An aspartate, exposed on a loop among small, mostly uncharged residues, was the most distinctive feature of the site studied on the PASTA domain of StkP, a serine/threonine-protein kinase of Streptococcus pneumoniae.

The target sequence was: TPATIAIPDVAGQTVAEAKATLKKANFEIGEEKTEASEKVEEGRIIRTDPGAGTGRKEGTKINLVVSS

The starting binder, a 125-residue nanobody, was: EVQLVESGGGLVQPGGSLRLSCAASGFFFDFSSMSWVRQAPGKGLEWVATIFAEGNVAYYVDSVKGRFTISRDNAKKSLYLQMNSLRAEDTAVYYCARNSPGSIYYYDIAYFDHRGQGTLVTVSS

In silico complex, binder last:
Amino acid sequence: TPATIAIPDVAGQTVAEAKATLKKANFEIGEEKTEASEKVEEGRIIRTDPGAGTGRKEGTKINLVVSS
Amino acid sequence: EVQLVESGGGLVQPGGSLRLSCAASGFFFDFSSMSWVRQAPGKGLEWVATIFAEGNVAYYVDSVKGRFTISRDNAKKSLYLQMNSLRAEDTAVYYCARNSPGSIYYYDIAYFDHRGQGTLVTVSS
Repeated sequence: TPATIAIPDVAGQTVAEAKATLKKANFEIGEEKTEASEKVEEGRIIRTDPGAGTGRKEGTKINLVVSS
Repeated sequence: EVQLVESGGGLVQPGGSLRLSCAASGFFFDFSSMSWVRQAPGKGLEWVATIFAEGNVAYYVDSVKGRFTISRDNAKKSLYLQMNSLRAEDTAVYYCARNSPGSIYYYDIAYFDHRGQGTLVTVSS
């Protein structure tokens, strides 16, 4: 079975920080989506899709859900 | 202030079971990945298990796989460790820890930003 990498938990990081973290873990960046949140500061990551901890192959595109 | 308070430790015979609890306050528990670490007498800290905030994904150190189960209850802001088939080498102080965002490796204790006072588990005849 090809090796998988757990998606880093980037919740609460800025978009730029989250992209850097994901790229350093050898993932690619997918779509950026927005969602209203009272708990997460505007411009910061609410969650990823697939979610943090999910095992995926190197190079998998990870979507970002950003607080608006 | 982030607070993590562990409980549930005690003396148990080999083959026995214990359930550890960790009460969390002072942060959005629902958004945090959480871990258990332990320290055997005279030894350094060892990562035991991590559970992510989303999807109930969990990972374990090889020596406890199949025996320990990490879980969380976000409504109660609580983290748990069910320990079965306990062995003498599991004797340690067990700490509840919060993973910092952006850590590449979920098992890297250097990036756990908060840890409780610990609860002692002694496995002895």

All structures and changes in binding came from computation, and none was measured. Residues were numbered sequentially along each chain, without an antibody scheme, and each design was compared with the best so far, termed the baseline.

Initially, the binder's S33 and the backbone of its G102 hydrogen-bonded to the aspartate, target D9. In CDR1, F28 and F31 lay against target K39, while in CDR2, F52, V57 and Y59 gathered around target G53. In CDR3, I104 met a target helix and Y106 rested on target A6.

Predicted engagement of the target by the F28T variant persisted essentially unchanged. Threonine gave up the ring's contact with target K39 and found no lasting replacement, suggesting that this packing contributed little. The mutation was not kept.

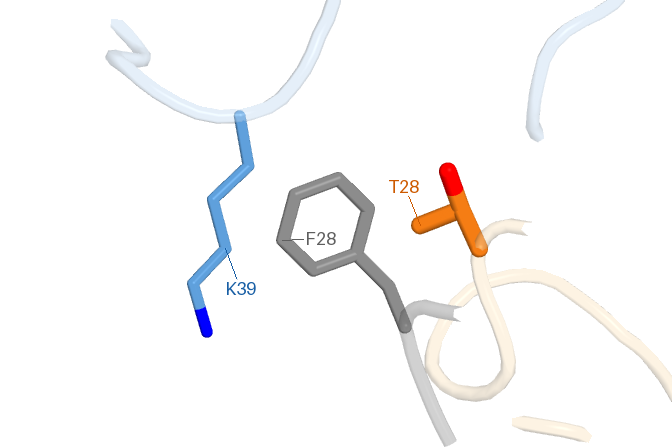
F28T is shown beside target K39, with the old side chain in gray, the new one in orange and the target in blue. Throughout, dashed lines are the polar contacts of just the one model drawn; the discussion ignores those that don't recur across predictions.

Binding after F31E was predicted to be far weaker. The phenylalanine had covered target K39 and V40, whereas the mutant could not be placed reliably. Even near a lysine, a carboxylate was probably a poor substitute for a broad nonpolar surface.

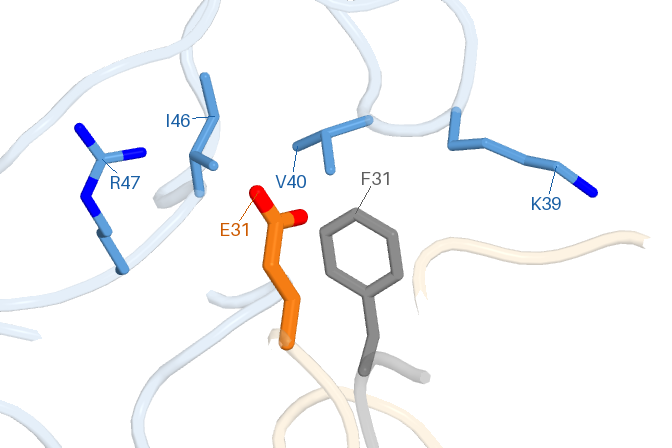
F31E is shown with target K39, V40, I46 and R47.

In mutant V57L, modelled binding was greatly diminished. Valine had sat against target G53, and leucine left the complex without a dependable geometry. Because glycine allows close approach to the backbone, the longer side chain may have lacked room.

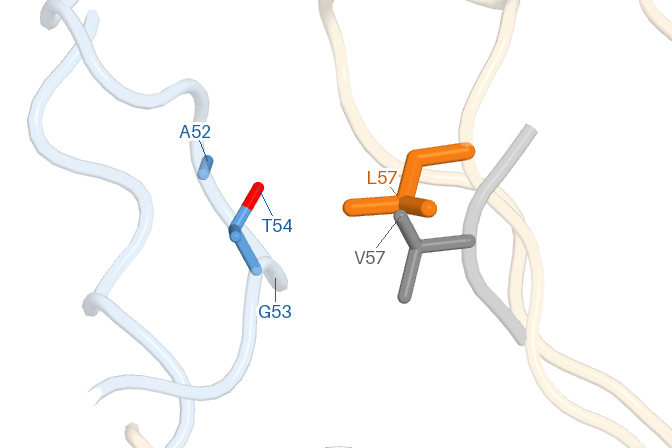
V57L is shown with target A52, G53 and T54.

Against the baseline, the S33Y variant lost heavily on predicted affinity. Serine had hydrogen-bonded to target D9, but no credible arrangement emerged with tyrosine, whose ring presumably carried its hydroxyl too far out to serve the same role.

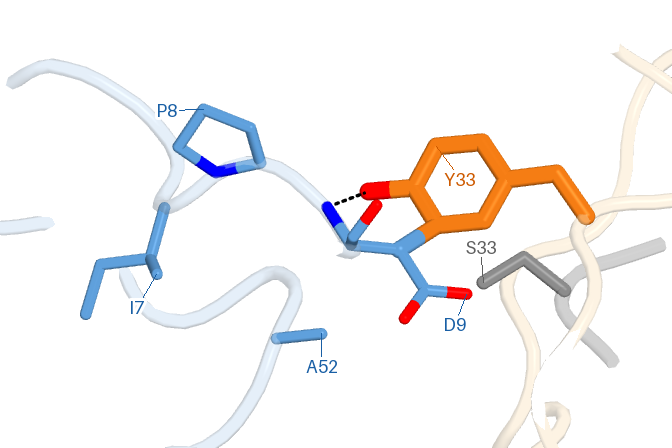
S33Y is shown with target I7, P8, D9 and A52.

With S33A, E54F and N56S together, computed engagement waned sharply, and the binder's placement became uncertain. Alanine removed the hydroxyl that had bonded to target D9. Binder E54 had only grazed target R47, T48, G51 and A52, and N56 had no stable partner, but the blame could not be apportioned.

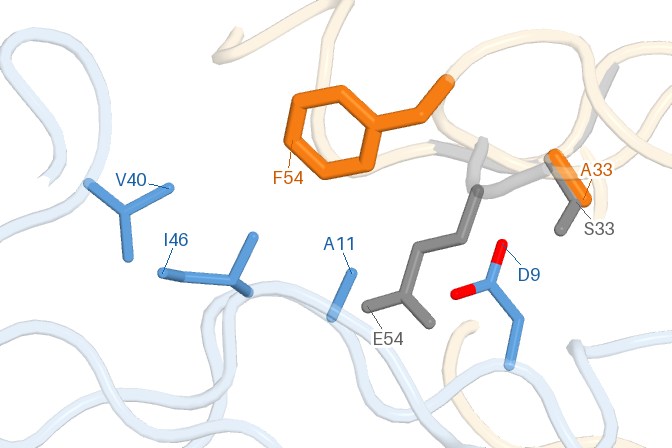
E54F and S33A are shown with target D9, A11, V40 and I46, the old binder overlaid on the new pose.

Binding after S33K was expected to be much weaker. The serine's bond to target D9 gave way to an unresolved interface. Although lysine complements aspartate in charge, it was probably too long for this position.

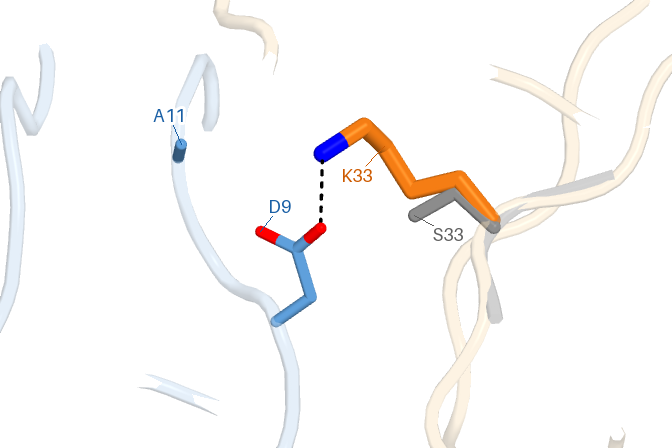
S33K is shown with target D9 and A11, the old binder overlaid on the new pose.

The mutant combining F28D, S33A and E54L had severely diminished predicted binding. It lacked both the ring that had met target K39 and the hydroxyl that had met target D9, and it adopted no trustworthy orientation. The recurrence of S33A cast suspicion on that mutation without isolating it.

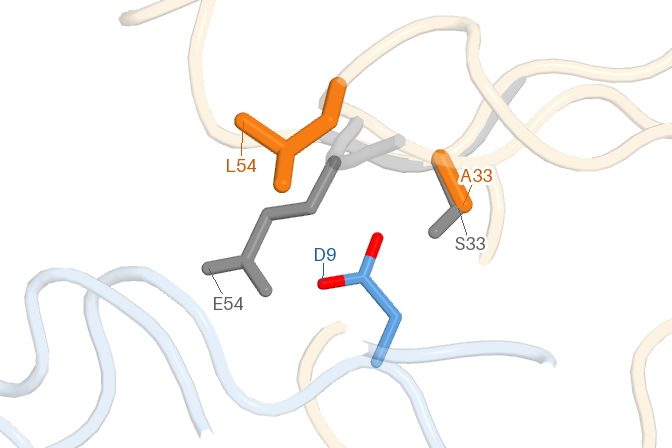
E54L and S33A are shown with target D9, the old binder overlaid on the new pose.

Against the baseline, the S33T variant won on predicted affinity. Threonine preserved the hydrogen bond to target D9 and also packed against that residue. Its extra methyl group seemingly filled a little space without displacing the hydroxyl. This design became the baseline.

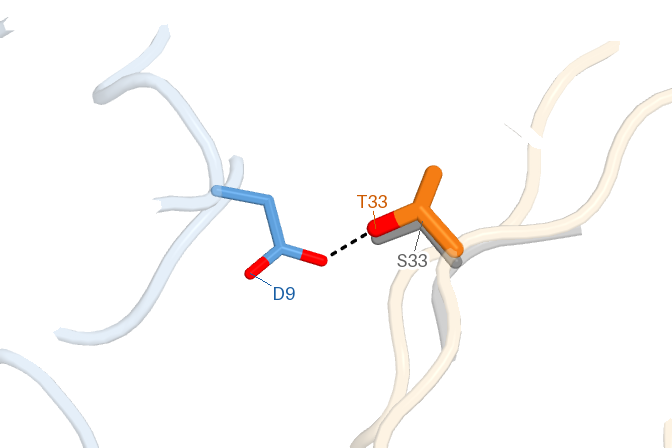
S33T is shown with target D9.

Modelled engagement by the variant carrying S32T, T33A and I104Y fell steeply, leaving no well-defined complex. Binder S32 had merely brushed target D9, T33 had bonded to it, and I104 had leaned on the target's helical T21, K24 and A25. The missing hydroxyl was again a plausible cause, as was the tyrosine's bulk.

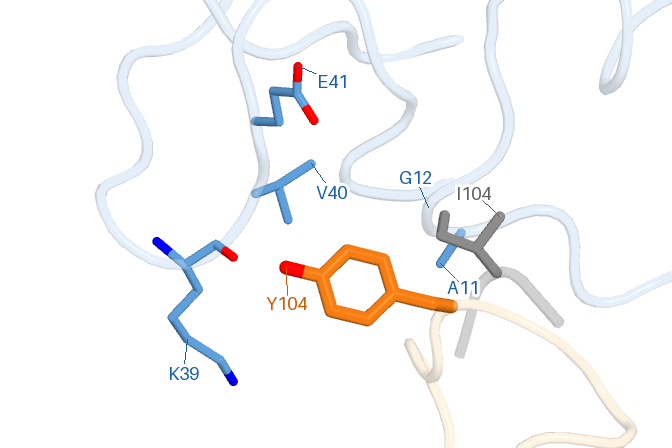
I104Y is shown with target A11, G12, K39, V40 and E41, the old binder overlaid on the new pose.

Binding after F31Y, F52S and I104S was computed to be far weaker, and the new contacts could not be trusted. The serines stripped away nonpolar surface that binder F52 had laid on target D9, A52 and G53, and I104 on the helix. Tyrosine meanwhile added a hydroxyl to the ring near target K39 and V40. These effects were not separable.

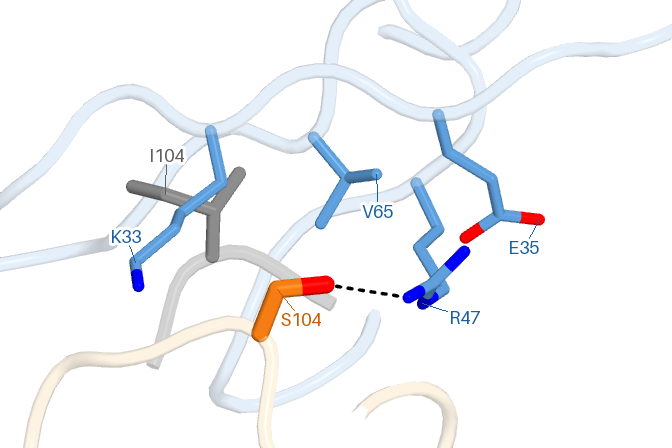
I104S is shown with target K33, E35, R47 and V65, the old binder overlaid on the new pose.

In the mutant bearing F28I, A53S and I109T, predicted binding was enhanced. Binder A53 had made no steady contact, but serine hydrogen-bonded to target D9 through both side-chain and backbone interactions. Neither I28 nor T109 held a lasting contact. Elsewhere, binder F31 exchanged target K39 for A11 and G12, I104 exchanged target K24 for P8, and Y59 left target A6. The serine seemed the likeliest contributor, although this design could not establish that. All three mutations were carried forward.

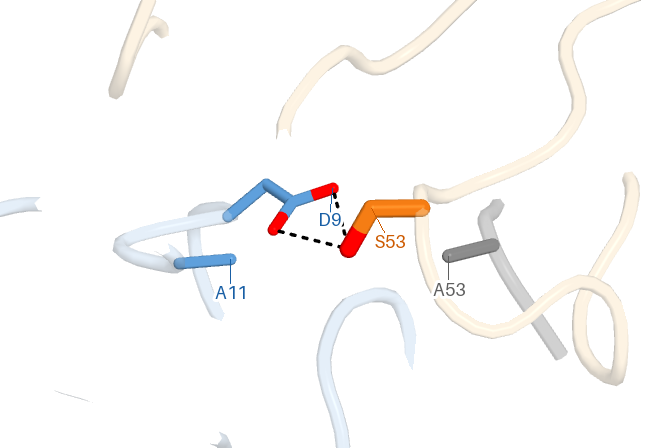
A53S is shown with target D9 and A11.

Against this baseline, the F31K variant lost badly on modelled affinity. The ring had spanned target A11, G12 and V40, and lysine yielded no convincing fit. As with glutamate, a flexible, charged side chain appeared ill suited to this largely nonpolar patch.

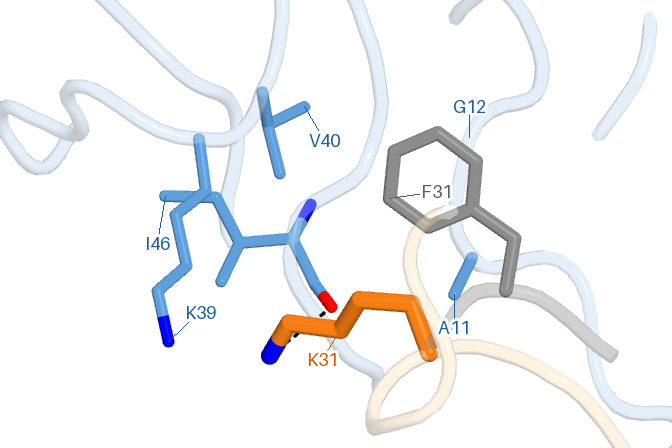
F31K is shown with target A11, G12, K39, V40 and I46.

Predicted engagement by the N56K variant intensified. Neither asparagine nor lysine touched the target consistently, so the contacts did not explain the gain. The mutation joined the baseline.

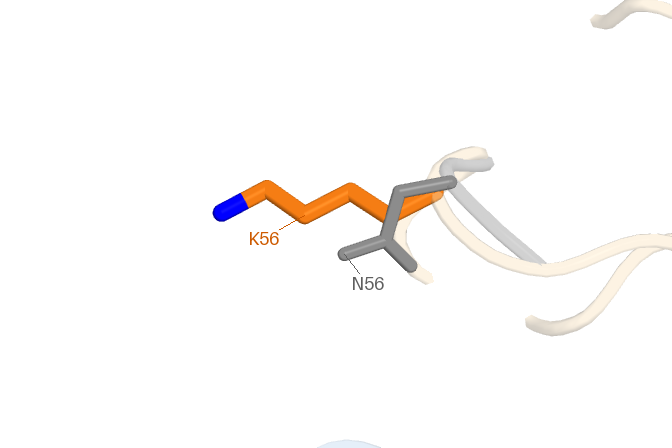
N56K is shown with no target residue near enough to be drawn.

Binding after the reversion S53A was predicted to be far weaker. Alanine only skimmed target D9, where serine had hydrogen-bonded, and binder F31, Y59 and I104 returned to their earlier partners. This single mutation isolated the serine's contribution and suggested that it also set how the wider interface was seated. S53 was retained.

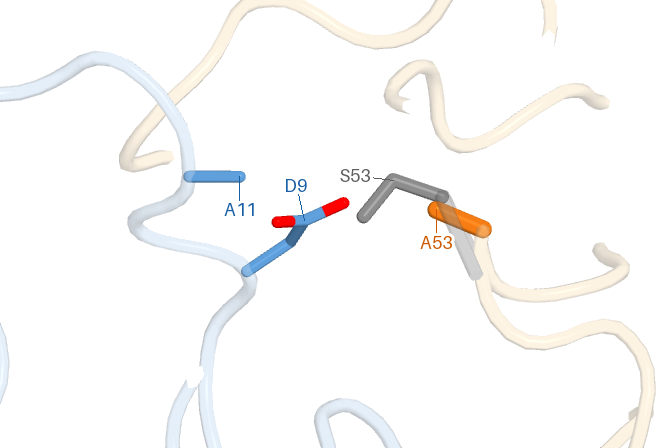
S53A is shown with target D9 and A11.

In mutant I104L, computed binding was roughly preserved. Leucine kept the contact with target P8 and reached target A25, while a salt bridge between binder D30 and target K39 disappeared. Gain and loss may have cancelled, and the baseline stood.

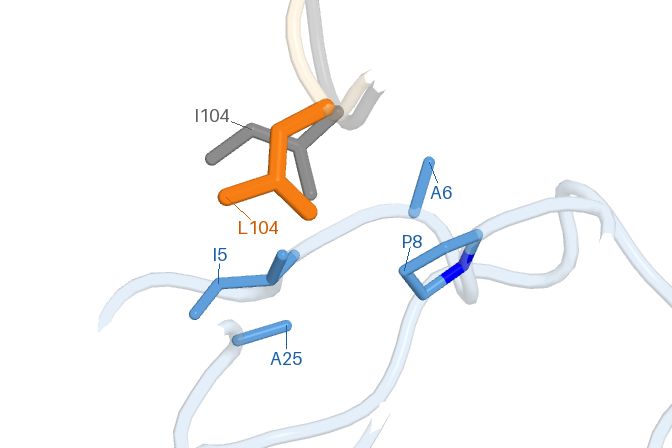
I104L is shown with target I5, A6, P8 and A25.

Against the baseline, the variant with T33S, S53A and K56N lost by a wide margin on predicted affinity. Binder S33 still bonded to target D9, but A53 kept only a backbone bond to it, and residue 56 remained without a partner. The binder's G102 lost its bond to target D9, and its D30 the bridge to target K39. Renewed packing on target A6, K24 and A25 apparently could not compensate, and the reversions were discarded.

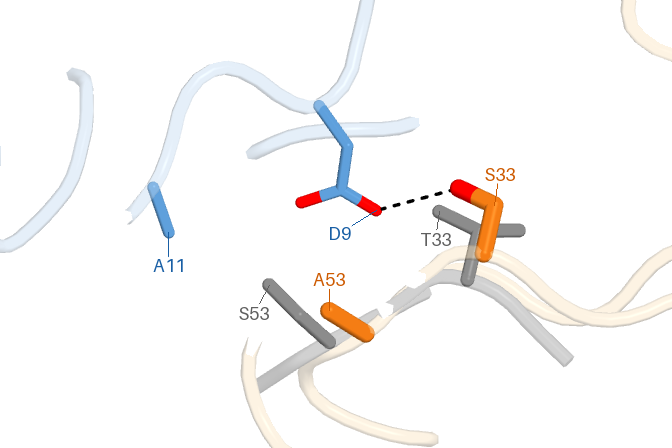
S53A and T33S are shown with target D9 and A11.

The best design overall carried F28I, S33T, A53S, N56K and I109T, and was predicted to bind far better than the starting nanobody, through a confidently modelled interface.

Its sequence was: EVQLVESGGGLVQPGGSLRLSCAASGFIFDFSTMSWVRQAPGKGLEWVATIFSEGKVAYYVDSVKGRFTISRDNAKKSLYLQMNSLRAEDTAVYYCARNSPGSIYYYDTAYFDHRGQGTLVTVSS

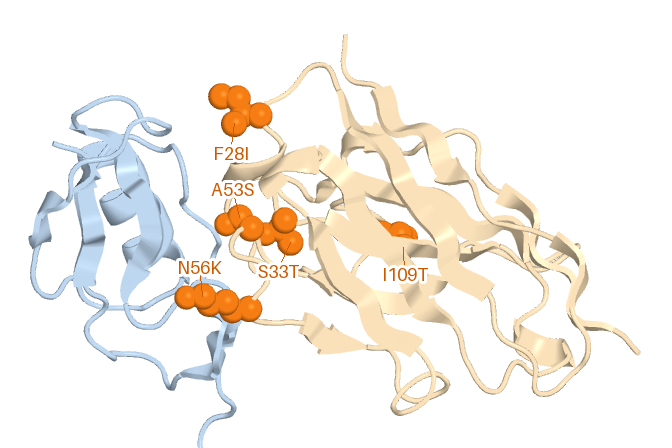
The final complex is shown with the target in pale blue, the binder in pale orange and the side chains that differ from the start as orange spheres.

Taken together, the predictions favored a binder that surrounded target D9 with short hydrogen-bond donors: threonine at 33, serine at 53 and the backbone of G102. Around this centre they favored phenylalanine at binder position 31, over target A11, G12 and V40, and a compact valine at 57, which joined F52 and Y59 against target G53. Lysine was preferred to asparagine at binder position 56 for reasons that remained unclear, whereas position 28 needed no ring and 104 accepted either isoleucine or leucine. The changes to avoid in the binder, by these predictions, were a charge at 31, a long or bulky residue at 33, extra length at 57, and loss of the hydroxyl at 53 and probably at 33.